# Design review: a nanobody against the zeste regulatory protein of Macrosiphum euphorbiae

One aspartate stands out at this site: an anchor of negative charge that four binder residues crowd around. It belongs to the regulatory protein zeste of the aphid *Macrosiphum euphorbiae*, and the chain used here may be only one domain of that protein. The binder is a nanobody, a single antibody domain that recognizes its target mainly through three loops, CDR1 to CDR3. Every structure and outcome below was computed by a structure prediction model, and none has been tested by experiment.

Target sequence: MSCEKRKKSQSVTNDQKTAMVDFLNNHSDLLKGKHSATFTKHIAAKQWQELTDLLNSIPGPIKYWKAWRRVRTNKLKFILKRIFMIDEIGNDDI

Starting nanobody sequence: EVQLQASGGGLVQPGGSLRLSCAASGIISSIASMSWYRQAPGKQREVVATISNDGSTNYQDSVEGRFTISRDMAKNTVYLQMNSLKPEDTAVYFCNARGSRPPYKLYWGQGTQVTVSS

Structure prediction before any mutation:
Amino acid sequence: MSCEKRKKSQSVTNDQKTAMVDFLNNHSDLLKGKHSATFTKHIAAKQWQELTDLLNSIPGPIKYWKAWRRVRTNKLKFILKRIFMIDEIGNDDI
Amino acid sequence: EVQLQASGGGLVQPGGSLRLSCAASGIISSIASMSWYRQAPGKQREVVATISNDGSTNYQDSVEGRFTISRDMAKNTVYLQMNSLKPEDTAVYFCNARGSRPPYKLYWGQGTQVTVSS
Repeated sequence: MSCEKRKKSQSVTNDQKTAMVDFLNNHSDLLKGKHSATFTKHIAAKQWQELTDLLNSIPGPIKYWKAWRRVRTNKLKFILKRIFMIDEIGNDDI
Repeated sequence: EVQLQASGGGLVQPGGSLRLSCAASGIISSIASMSWYRQAPGKQREVVATISNDGSTNYQDSVEGRFTISRDMAKNTVYLQMNSLKPEDTAVYFCNARGSRPPYKLYWGQGTQVTVSS
């Protein structure tokens, strides 16, 4: 497979952003990034897979879970901090 | 609640074709899009193609030009036409529907095995 680069970037859509915000509103432990007895690394990984499947089912770019995590940090950081009244967005696993 | 029934998998030689079908029943008006995912052994599940209510489609780069997702509105059925199949396409294929409102629930059908082997 050749690595052909196309500069026509496909932006994350508003529907994808909205779905991410709504998902994280219902999975706040994923936002905080701290593992505990009830929010383990396996649970976090499962939730990232669920979110990734959801976002990739919405019209827009298709990304793997780490790229979607980057979108949370780069595109939605201020929105999420304001909505959830937090100072930091967690980045708790690989 | 939405129920999905997938069918059409099988064994095929490289370069061959298969057509997968996914029939949806239940509260169809709550669905915003339907998709095909696949999971090869030892790999994470990945989206292959999506068709939205407005008819727009989206494909994974590795299948674009070879696979076509389509919908029969009268039958509430989504199809995946898979042409020019390669051994790399071998996977269990899953039909999926996405709800249009929070919590944006995903509904999954049972998997159907596609095997591409000489």

Both chains are numbered sequentially from their first residue, so the nanobody numbers are not those of a standard antibody scheme.

The aspartate is target Asp53. In the predicted starting complex, binder Arg45 formed a salt bridge with it, Tyr37 hydrogen-bonded to its backbone, and Leu106 and Trp108 lay against it. Nearby, the side chain of binder Ser33 in CDR1 hydrogen-bonded to the backbone of target Ser57. Arg98 in CDR3 also bonded to Ser57 and rested on Leu54 and Ile58. Tyr104, further along CDR3, covered Ala19 and Leu54, while framework Val47 met Asn56 and Ile62. Each candidate below was built on the baseline, meaning the best design up to that point.

## 1. Isoleucine 28 to threonine, serine 33 to threonine, glycine 99 to leucine

Two swaps fell in CDR1 and one in CDR3. Should all three be made, recognition of the target was predicted to continue essentially unaltered, so the baseline stayed. Positions 28 and 99 had no steady contact with the target before or after. Thr33 lost the hydrogen bond to the Ser57 backbone and kept only marginal contact with Ser57 and Pro59. Arg98 and Tyr104 also gave up some packing, on Ser57 and Ala19 respectively. The contacts don't explain why these losses cost so little.

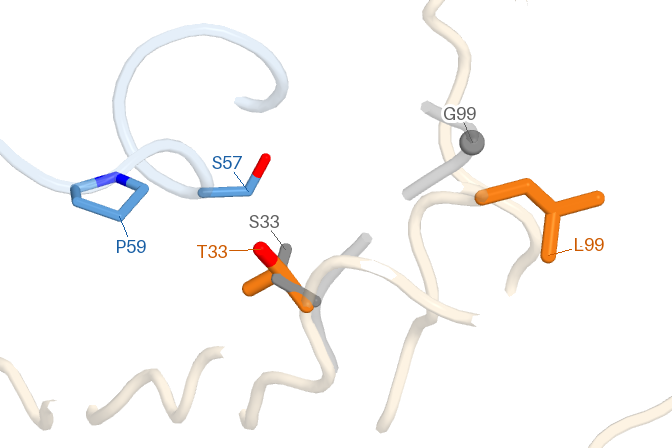
Serine 33 to threonine and glycine 99 to leucine, with the old side chains in gray, the new ones in orange, and target Ser57 and Pro59 in blue. Throughout, dashed lines are the polar contacts of just the one model drawn; the discussion ignores those that don't recur across predictions.

## 2. Asparagine 58 to valine, tyrosine 59 to tryptophan, tyrosine 104 to phenylalanine

The first two swaps sat in CDR2, the third in CDR3. I'd call the trio neutral for predicted binding, and the baseline was kept. Val58 moved from slight contact with Gly60 and Ile62 to packing on Pro59, and Trp59 reached Lys5 and Arg6. Phe104 still covered Ala19 and Leu54, added Thr18 and Asp22, and hydrogen-bonded to Asp22 through its own backbone. Against that, Arg98 no longer packed on Ser57. Phenylalanine keeps tyrosine's aromatic ring, which may be why the change at 104 was tolerated in this company.

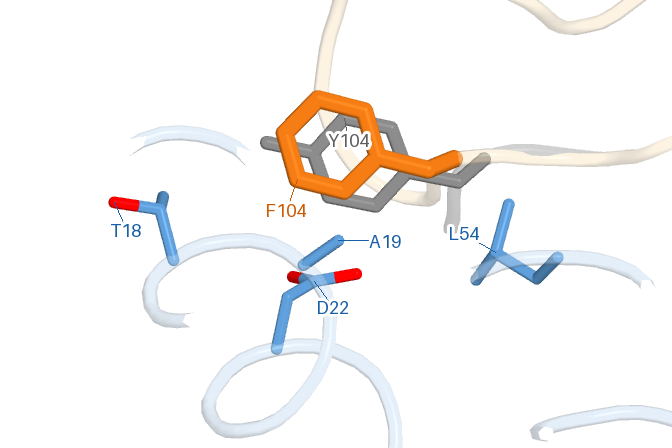
Tyrosine 104 to phenylalanine, shown with target Thr18, Ala19, Asp22 and Leu54.

## 3. Threonine 50 to serine, serine 52 to valine, asparagine 58 to leucine

All three swaps were in CDR2. The binder bearing them was predicted to underperform the baseline, which carried on unchanged. Beforehand, Thr50 grazed Asn56 and Ser57, Ser52 grazed Pro59, and Asn58 grazed Gly60 and Ile62. The model did not settle on a trustworthy placement for the new version, so there were no new contacts to read. Leucine cannot hydrogen-bond through its side chain as asparagine can, which may have hurt, but the three effects can't be separated.

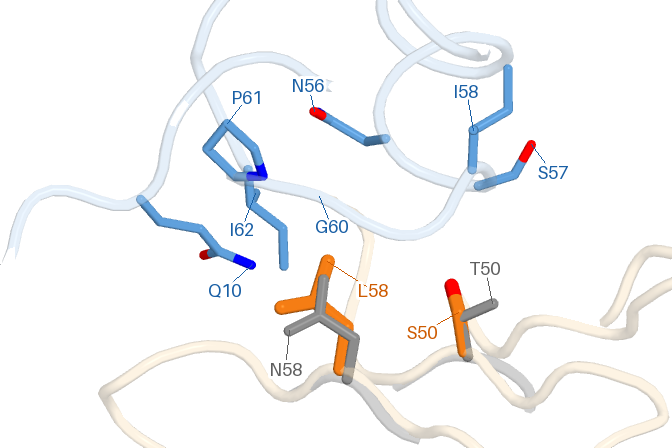
Asparagine 58 to leucine and threonine 50 to serine, laid onto the earlier design's pose, near target residues including Asn56, Ser57, Gly60 and Ile62.

## 4. Arginine 98 to methionine

This single swap was in CDR3. Here's my read: probably a loss in affinity, so the baseline stood. Arg98 had packed on Leu54, Ser57 and Ile58 and hydrogen-bonded to Ser57. Methionine is also long but carries no charge and is a poor hydrogen-bonding partner, a likely reason for the predicted drop. The placement of the variant was too uncertain to show what replaced the lost contacts.

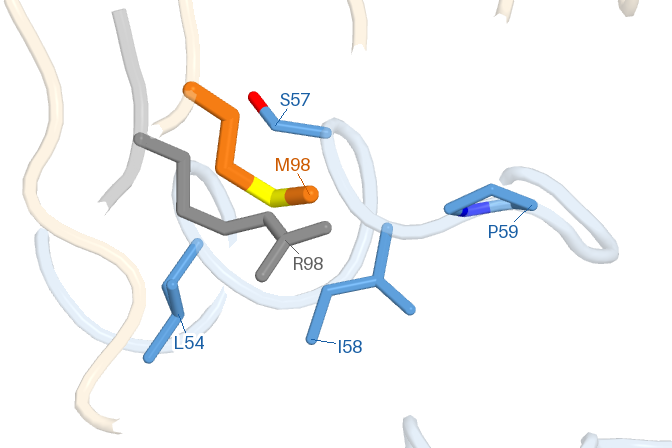
Arginine 98 to methionine, with target Leu54, Ser57, Ile58 and Pro59.

## 5. Serine 33 to arginine

The swap put a long, charged side chain in CDR1. In simulations of the complex, this variant was predicted to bind less favorably than the baseline, which was retained. Ser33 had hydrogen-bonded to the Ser57 backbone. Arginine can hydrogen-bond too, so its bulk is the likelier problem, though no reliable pose emerged to confirm it.

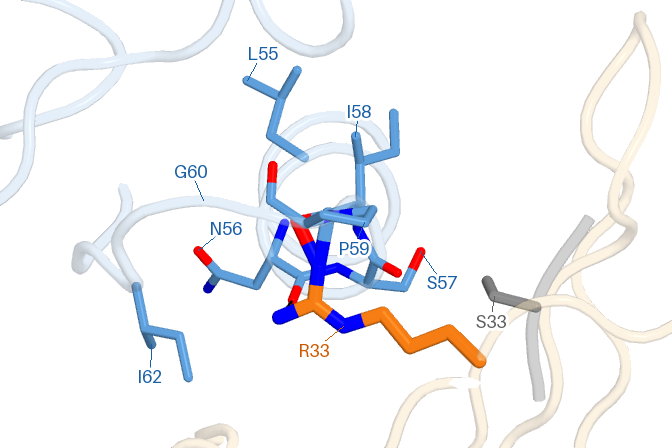
Serine 33 to arginine, among target residues including Asn56, Ser57, Ile58 and Pro59.

## 6. Arginine 98 to lysine

Here the positive charge in CDR3 was kept and the group carrying it was changed. The predicted affinity of this variant, set against the baseline, came out behind, and the baseline held. Arginine's contacts with Leu54, Ser57 and Ile58 were the ones at stake. Since lysine is also long and positive, charge alone was apparently not enough; arginine's larger, flatter end group, with more hydrogen-bonding capacity, may matter. The variant's own contacts could not be read with confidence.

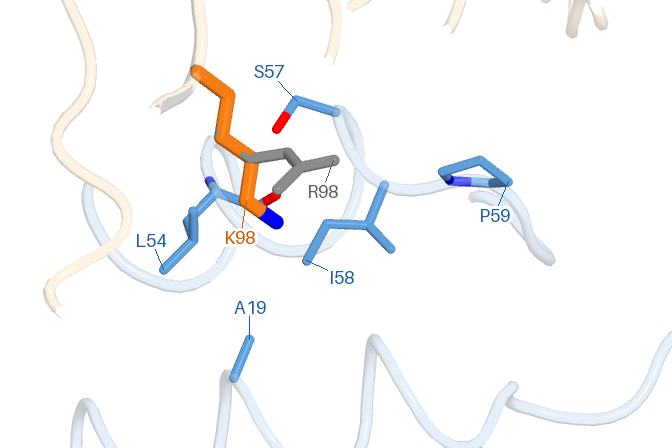
Arginine 98 to lysine, laid onto the earlier design's pose, with target Ala19, Leu54, Ser57, Ile58 and Pro59.

## 7. Serine 35 to aspartate, serine 52 to tyrosine, tyrosine 104 to leucine

These swaps touched one position in each CDR. Should they be made together, recognition of the target was predicted to deteriorate, so none was carried forward. Ser35 had lightly touched Ser57, Ser52 had lightly touched Pro59, and Tyr104 had packed on Ala19 and Leu54. Leucine gives up the aromatic ring at 104, one plausible cost, but the introduced charge at 35 or the bulk at 52 could equally be to blame. The new pose was not dependable.

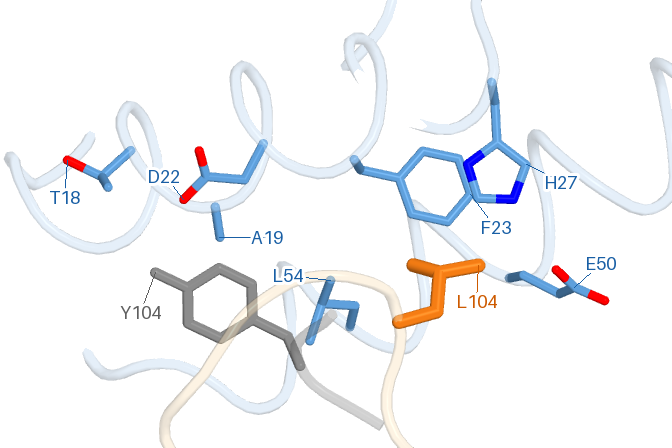
Tyrosine 104 to leucine, laid onto the earlier design's pose, near target residues including Ala19, Asp22 and Leu54.

## 8. Serine 33 to isoleucine

This was another lone CDR1 swap, from a small polar residue to a greasy one. I'd call it a loser for predicted binding, and the baseline remained. Isoleucine has no hydroxyl, so it could not make serine's hydrogen bond to the Ser57 backbone, and it is bulkier as well. Either may account for the result; the uncertain pose did not say which.

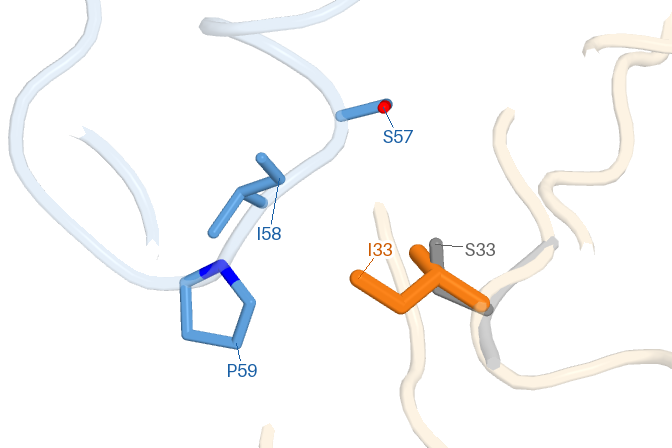
Serine 33 to isoleucine, laid onto the earlier design's pose, with target Ser57, Ile58 and Pro59.

## 9. Serine 52 to asparagine, serine 56 to isoleucine, arginine 98 to lysine

Two CDR2 swaps joined a CDR3 swap already seen alone. The binder bearing all three was predicted to underperform the baseline, which was left as it was. Ser56 had no steady contact with the target, and Ser52 only brushed Pro59. The lysine at 98 had ranked worse by itself, so it probably contributed here; what the other two added is unknown, and the model offered no firm pose.

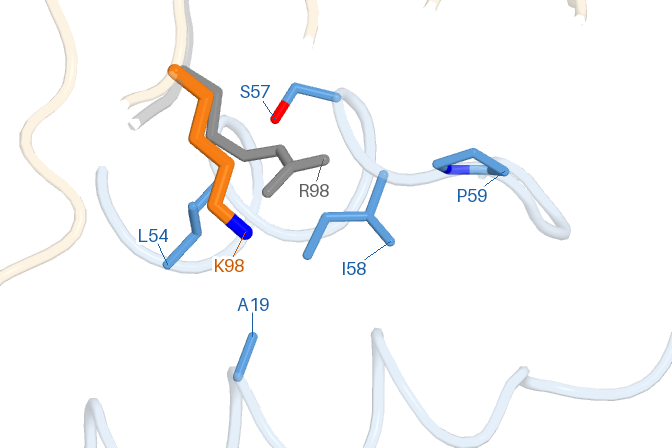
Arginine 98 to lysine in the triple variant, laid onto the earlier design's pose, with target Ala19, Leu54, Ser57, Ile58 and Pro59.

## 10. Threonine 50 to glutamate, serine 52 to isoleucine, arginine 98 to glutamine

Two swaps lay in CDR2 and one in CDR3. Here's my read on the set: probably a loss in affinity, with the baseline unchanged. Glutamine can hydrogen-bond but is shorter than arginine and uncharged, so it may not have replaced Arg98's reach to Leu54, Ser57 and Ile58. Glutamate also brought a negative charge to position 50, near Asn56 and Ser57. The shares can't be divided, and the new contacts were unresolved.

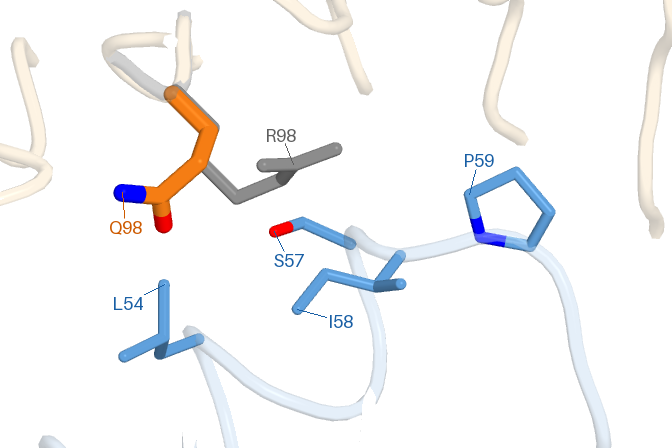
Arginine 98 to glutamine, laid onto the earlier design's pose, with target Leu54, Ser57, Ile58 and Pro59.

## 11. Serine 33 to tyrosine

This CDR1 swap kept a hydroxyl but placed it on a large aromatic side chain. In simulations of the complex, the variant was expected to bind less favorably than the baseline, which stayed in place. The hydrogen bond from Ser33 to the Ser57 backbone was again what stood to be lost. Having a hydroxyl evidently did not suffice, which points to size, although the variant's pose was too uncertain to check.

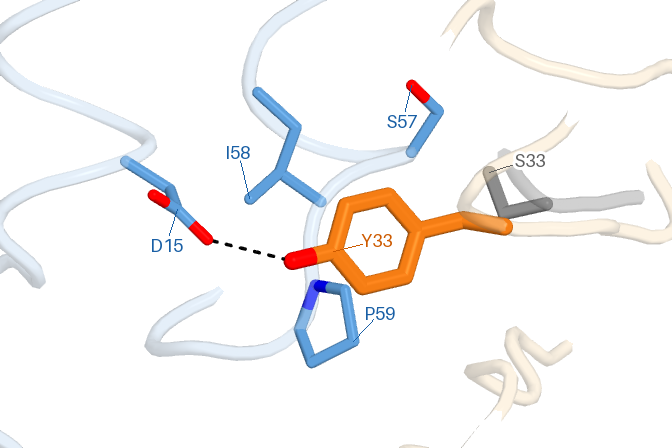
Serine 33 to tyrosine, with target Asp15, Ser57, Ile58 and Pro59.

## 12. Asparagine 58 to glycine

This CDR2 swap removed the side chain altogether. The predicted affinity of the variant, set against the baseline, came out behind, so asparagine was kept. Asn58 made only marginal contact with Gly60 and Ile62, yet glycine offers no side chain to touch them at all, and it may also loosen the loop. No dependable pose was available to distinguish these.

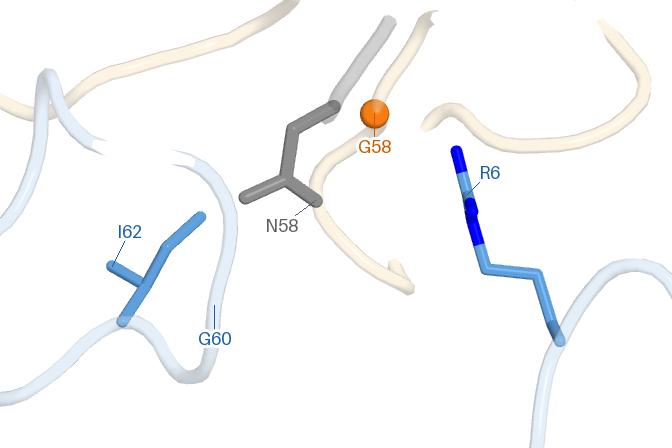
Asparagine 58 to glycine, with target Arg6, Gly60 and Ile62.

## 13. Serine 56 to glycine, tyrosine 59 to phenylalanine, proline 102 to threonine

Two swaps were in CDR2 and one in CDR3. Should the three be made together, recognition of the target was predicted to improve, and all three entered the baseline. Position 56 still had no steady contact, and Phe59 grazed Ile62 just as Tyr59 had. Thr102 went from proline's slight touch to packing on Asp22, and Tyr104 now also met Ile58. Threonine's polar side chain may suit the acidic Asp22, but no variant isolated it, so the credit stays shared.

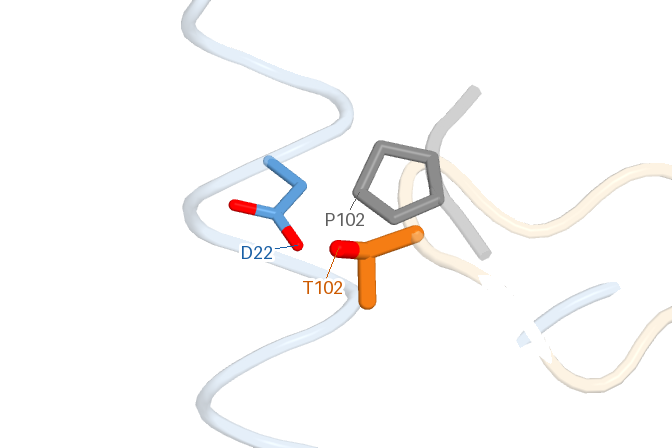
Proline 102 to threonine, with target Asp22.

## 14. Serine 35 to glycine

This single CDR1 swap took away a small polar side chain. I'd call it a clear winner for predicted binding, by a large margin, and it joined the baseline. Ser35's slight contact with Ser57 disappeared. Elsewhere, Asn58 came to pack on Ile62 and Arg98 gained a hydrogen bond to Ser57. The smaller residue may have let neighbors settle closer, but the contacts alone don't account for so large a gain.

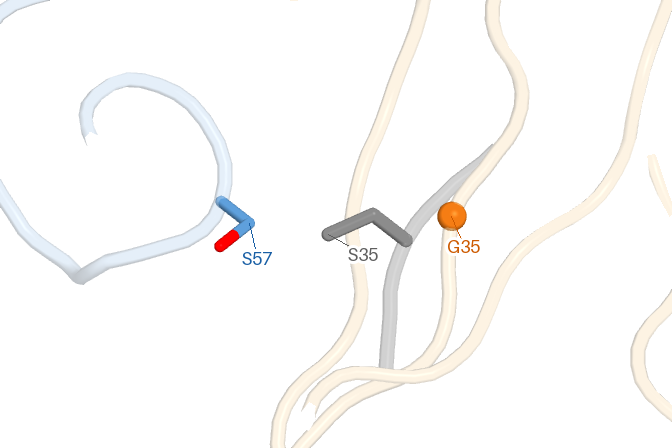
Serine 35 to glycine, with target Ser57.

## 15. Proline 103 to threonine

This swap sat in CDR3, beside Thr102 and Tyr104. The binder bearing it was predicted to underperform the baseline, so Pro103 was kept. Proline's marginal contact with Asp22 vanished. The larger changes were next door: Tyr104 lost both its hydrogen bond to and its packing on Asp15, and Tyr37 lost a hydrogen bond to the Ser57 backbone. Proline is rigid, so it may help hold Tyr104 in position.

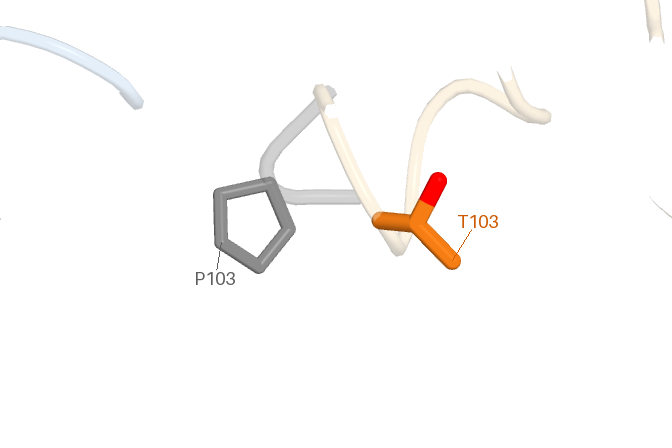
Proline 103 to threonine, with the old binder laid onto the new pose and no target residue close enough to be drawn.

## 16. Threonine 50 to proline, phenylalanine 59 to glutamate, leucine 106 to valine

The first two swaps were in CDR2, the last in CDR3. Here's my read: probably a large loss in affinity, and nothing was carried forward. Leu106 had packed on Asp53 and Leu54, whereas Thr50 and Phe59 made only light contact. Valine is shorter than leucine and may have covered less of that patch, but the proline and the new negative charge are equally open suspects. The pose was not reliable.

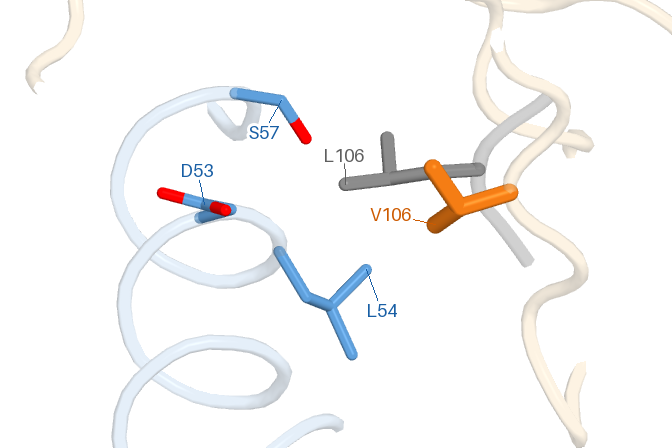
Leucine 106 to valine, with target Asp53, Leu54 and Ser57.

## 17. Serine 33 to tyrosine, phenylalanine 59 to valine, arginine 98 to glycine

These swaps covered all three CDRs. In simulations of the complex, the triple variant was predicted to bind far less favorably than the baseline, which therefore stayed. Tyr33 packed on Ser57 and Ile58, but serine's hydrogen bond was gone. Val59 merely grazed Lys7. Gly98 touched nothing steadily, where Arg98 had bonded to and packed on Ser57 and also covered Ile58. Tyr104 left Asp15 for Thr18 and Asp22, and Thr102 bonded to Asp22. Losing the whole arginine side chain is a likely contributor, though the three swaps were never separated.

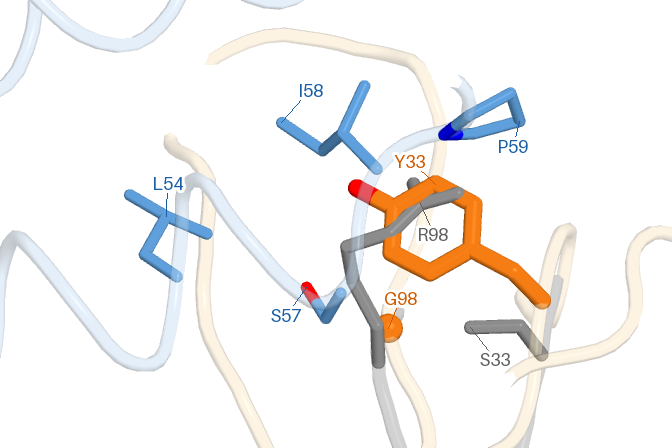
Arginine 98 to glycine and serine 33 to tyrosine, with target Leu54, Ser57, Ile58 and Pro59.

## The final design

The best design overall was the baseline set by candidate 14. It carried glycine at 35 and 56, phenylalanine at 59 and threonine at 102, and was predicted to bind far better than the starting nanobody.

Final nanobody sequence: EVQLQASGGGLVQPGGSLRLSCAASGIISSIASMGWYRQAPGKQREVVATISNDGGTNFQDSVEGRFTISRDMAKNTVYLQMNSLKPEDTAVYFCNARGSRTPYKLYWGQGTQVTVSS

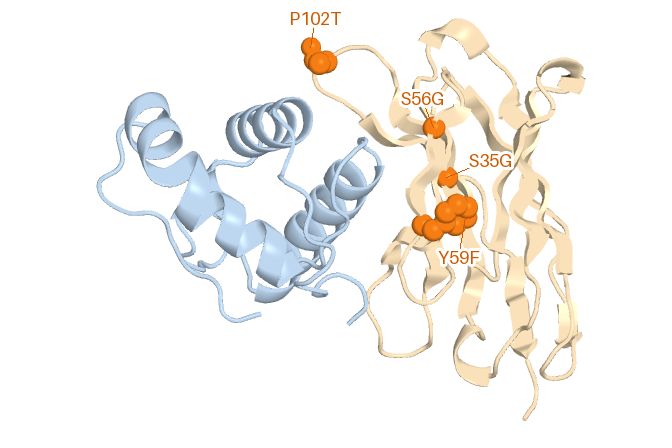
The whole final complex, with the target in pale blue, the binder in pale orange, and the side chains that differ from the start as orange spheres.

## What this target wants from a binder

The predictions favor a binder that surrounds target Asp53 and grips the neighboring Ser57. Around Asp53, the final model kept the Arg45 salt bridge, the Tyr37 hydrogen bond and the packing of Leu106 and Trp108. The three framework residues among these were never varied, so their importance is inferred from contacts alone. Valine at 106 appeared only in a losing trio.

Position 98 gave the most consistent lesson: keep arginine. Methionine and lysine each ranked worse alone, and glutamine and glycine appeared only in losing combinations. Position 33 favored a small side chain with a hydroxyl. Arginine, isoleucine and tyrosine all lost as single swaps, while threonine was tolerated within a neutral trio despite losing the hydrogen bond.

At 35, glycine was strongly favored; aspartate was seen only in a losing set. At 104, an aromatic residue looks sensible, since phenylalanine sat in a neutral trio and leucine in a losing one. Pro103 is worth keeping beside it. Asparagine at 58 beat glycine directly, and in the final model it bonded to the Gly60 backbone and packed on Ile62; valine there was tolerated in company.

The rest is less certain. Threonine at 102, phenylalanine at 59 and glycine at 56 came in together, so their separate value is unknown. Every change tried at 50 and 52 belonged to a losing combination, which argues for caution there rather than a firm rule. Above all, the predictions advise against bulk at 33, against replacing Arg98, and against judging a swap only by the contacts it makes itself: the largest predicted gain came from a residue that touched the target less.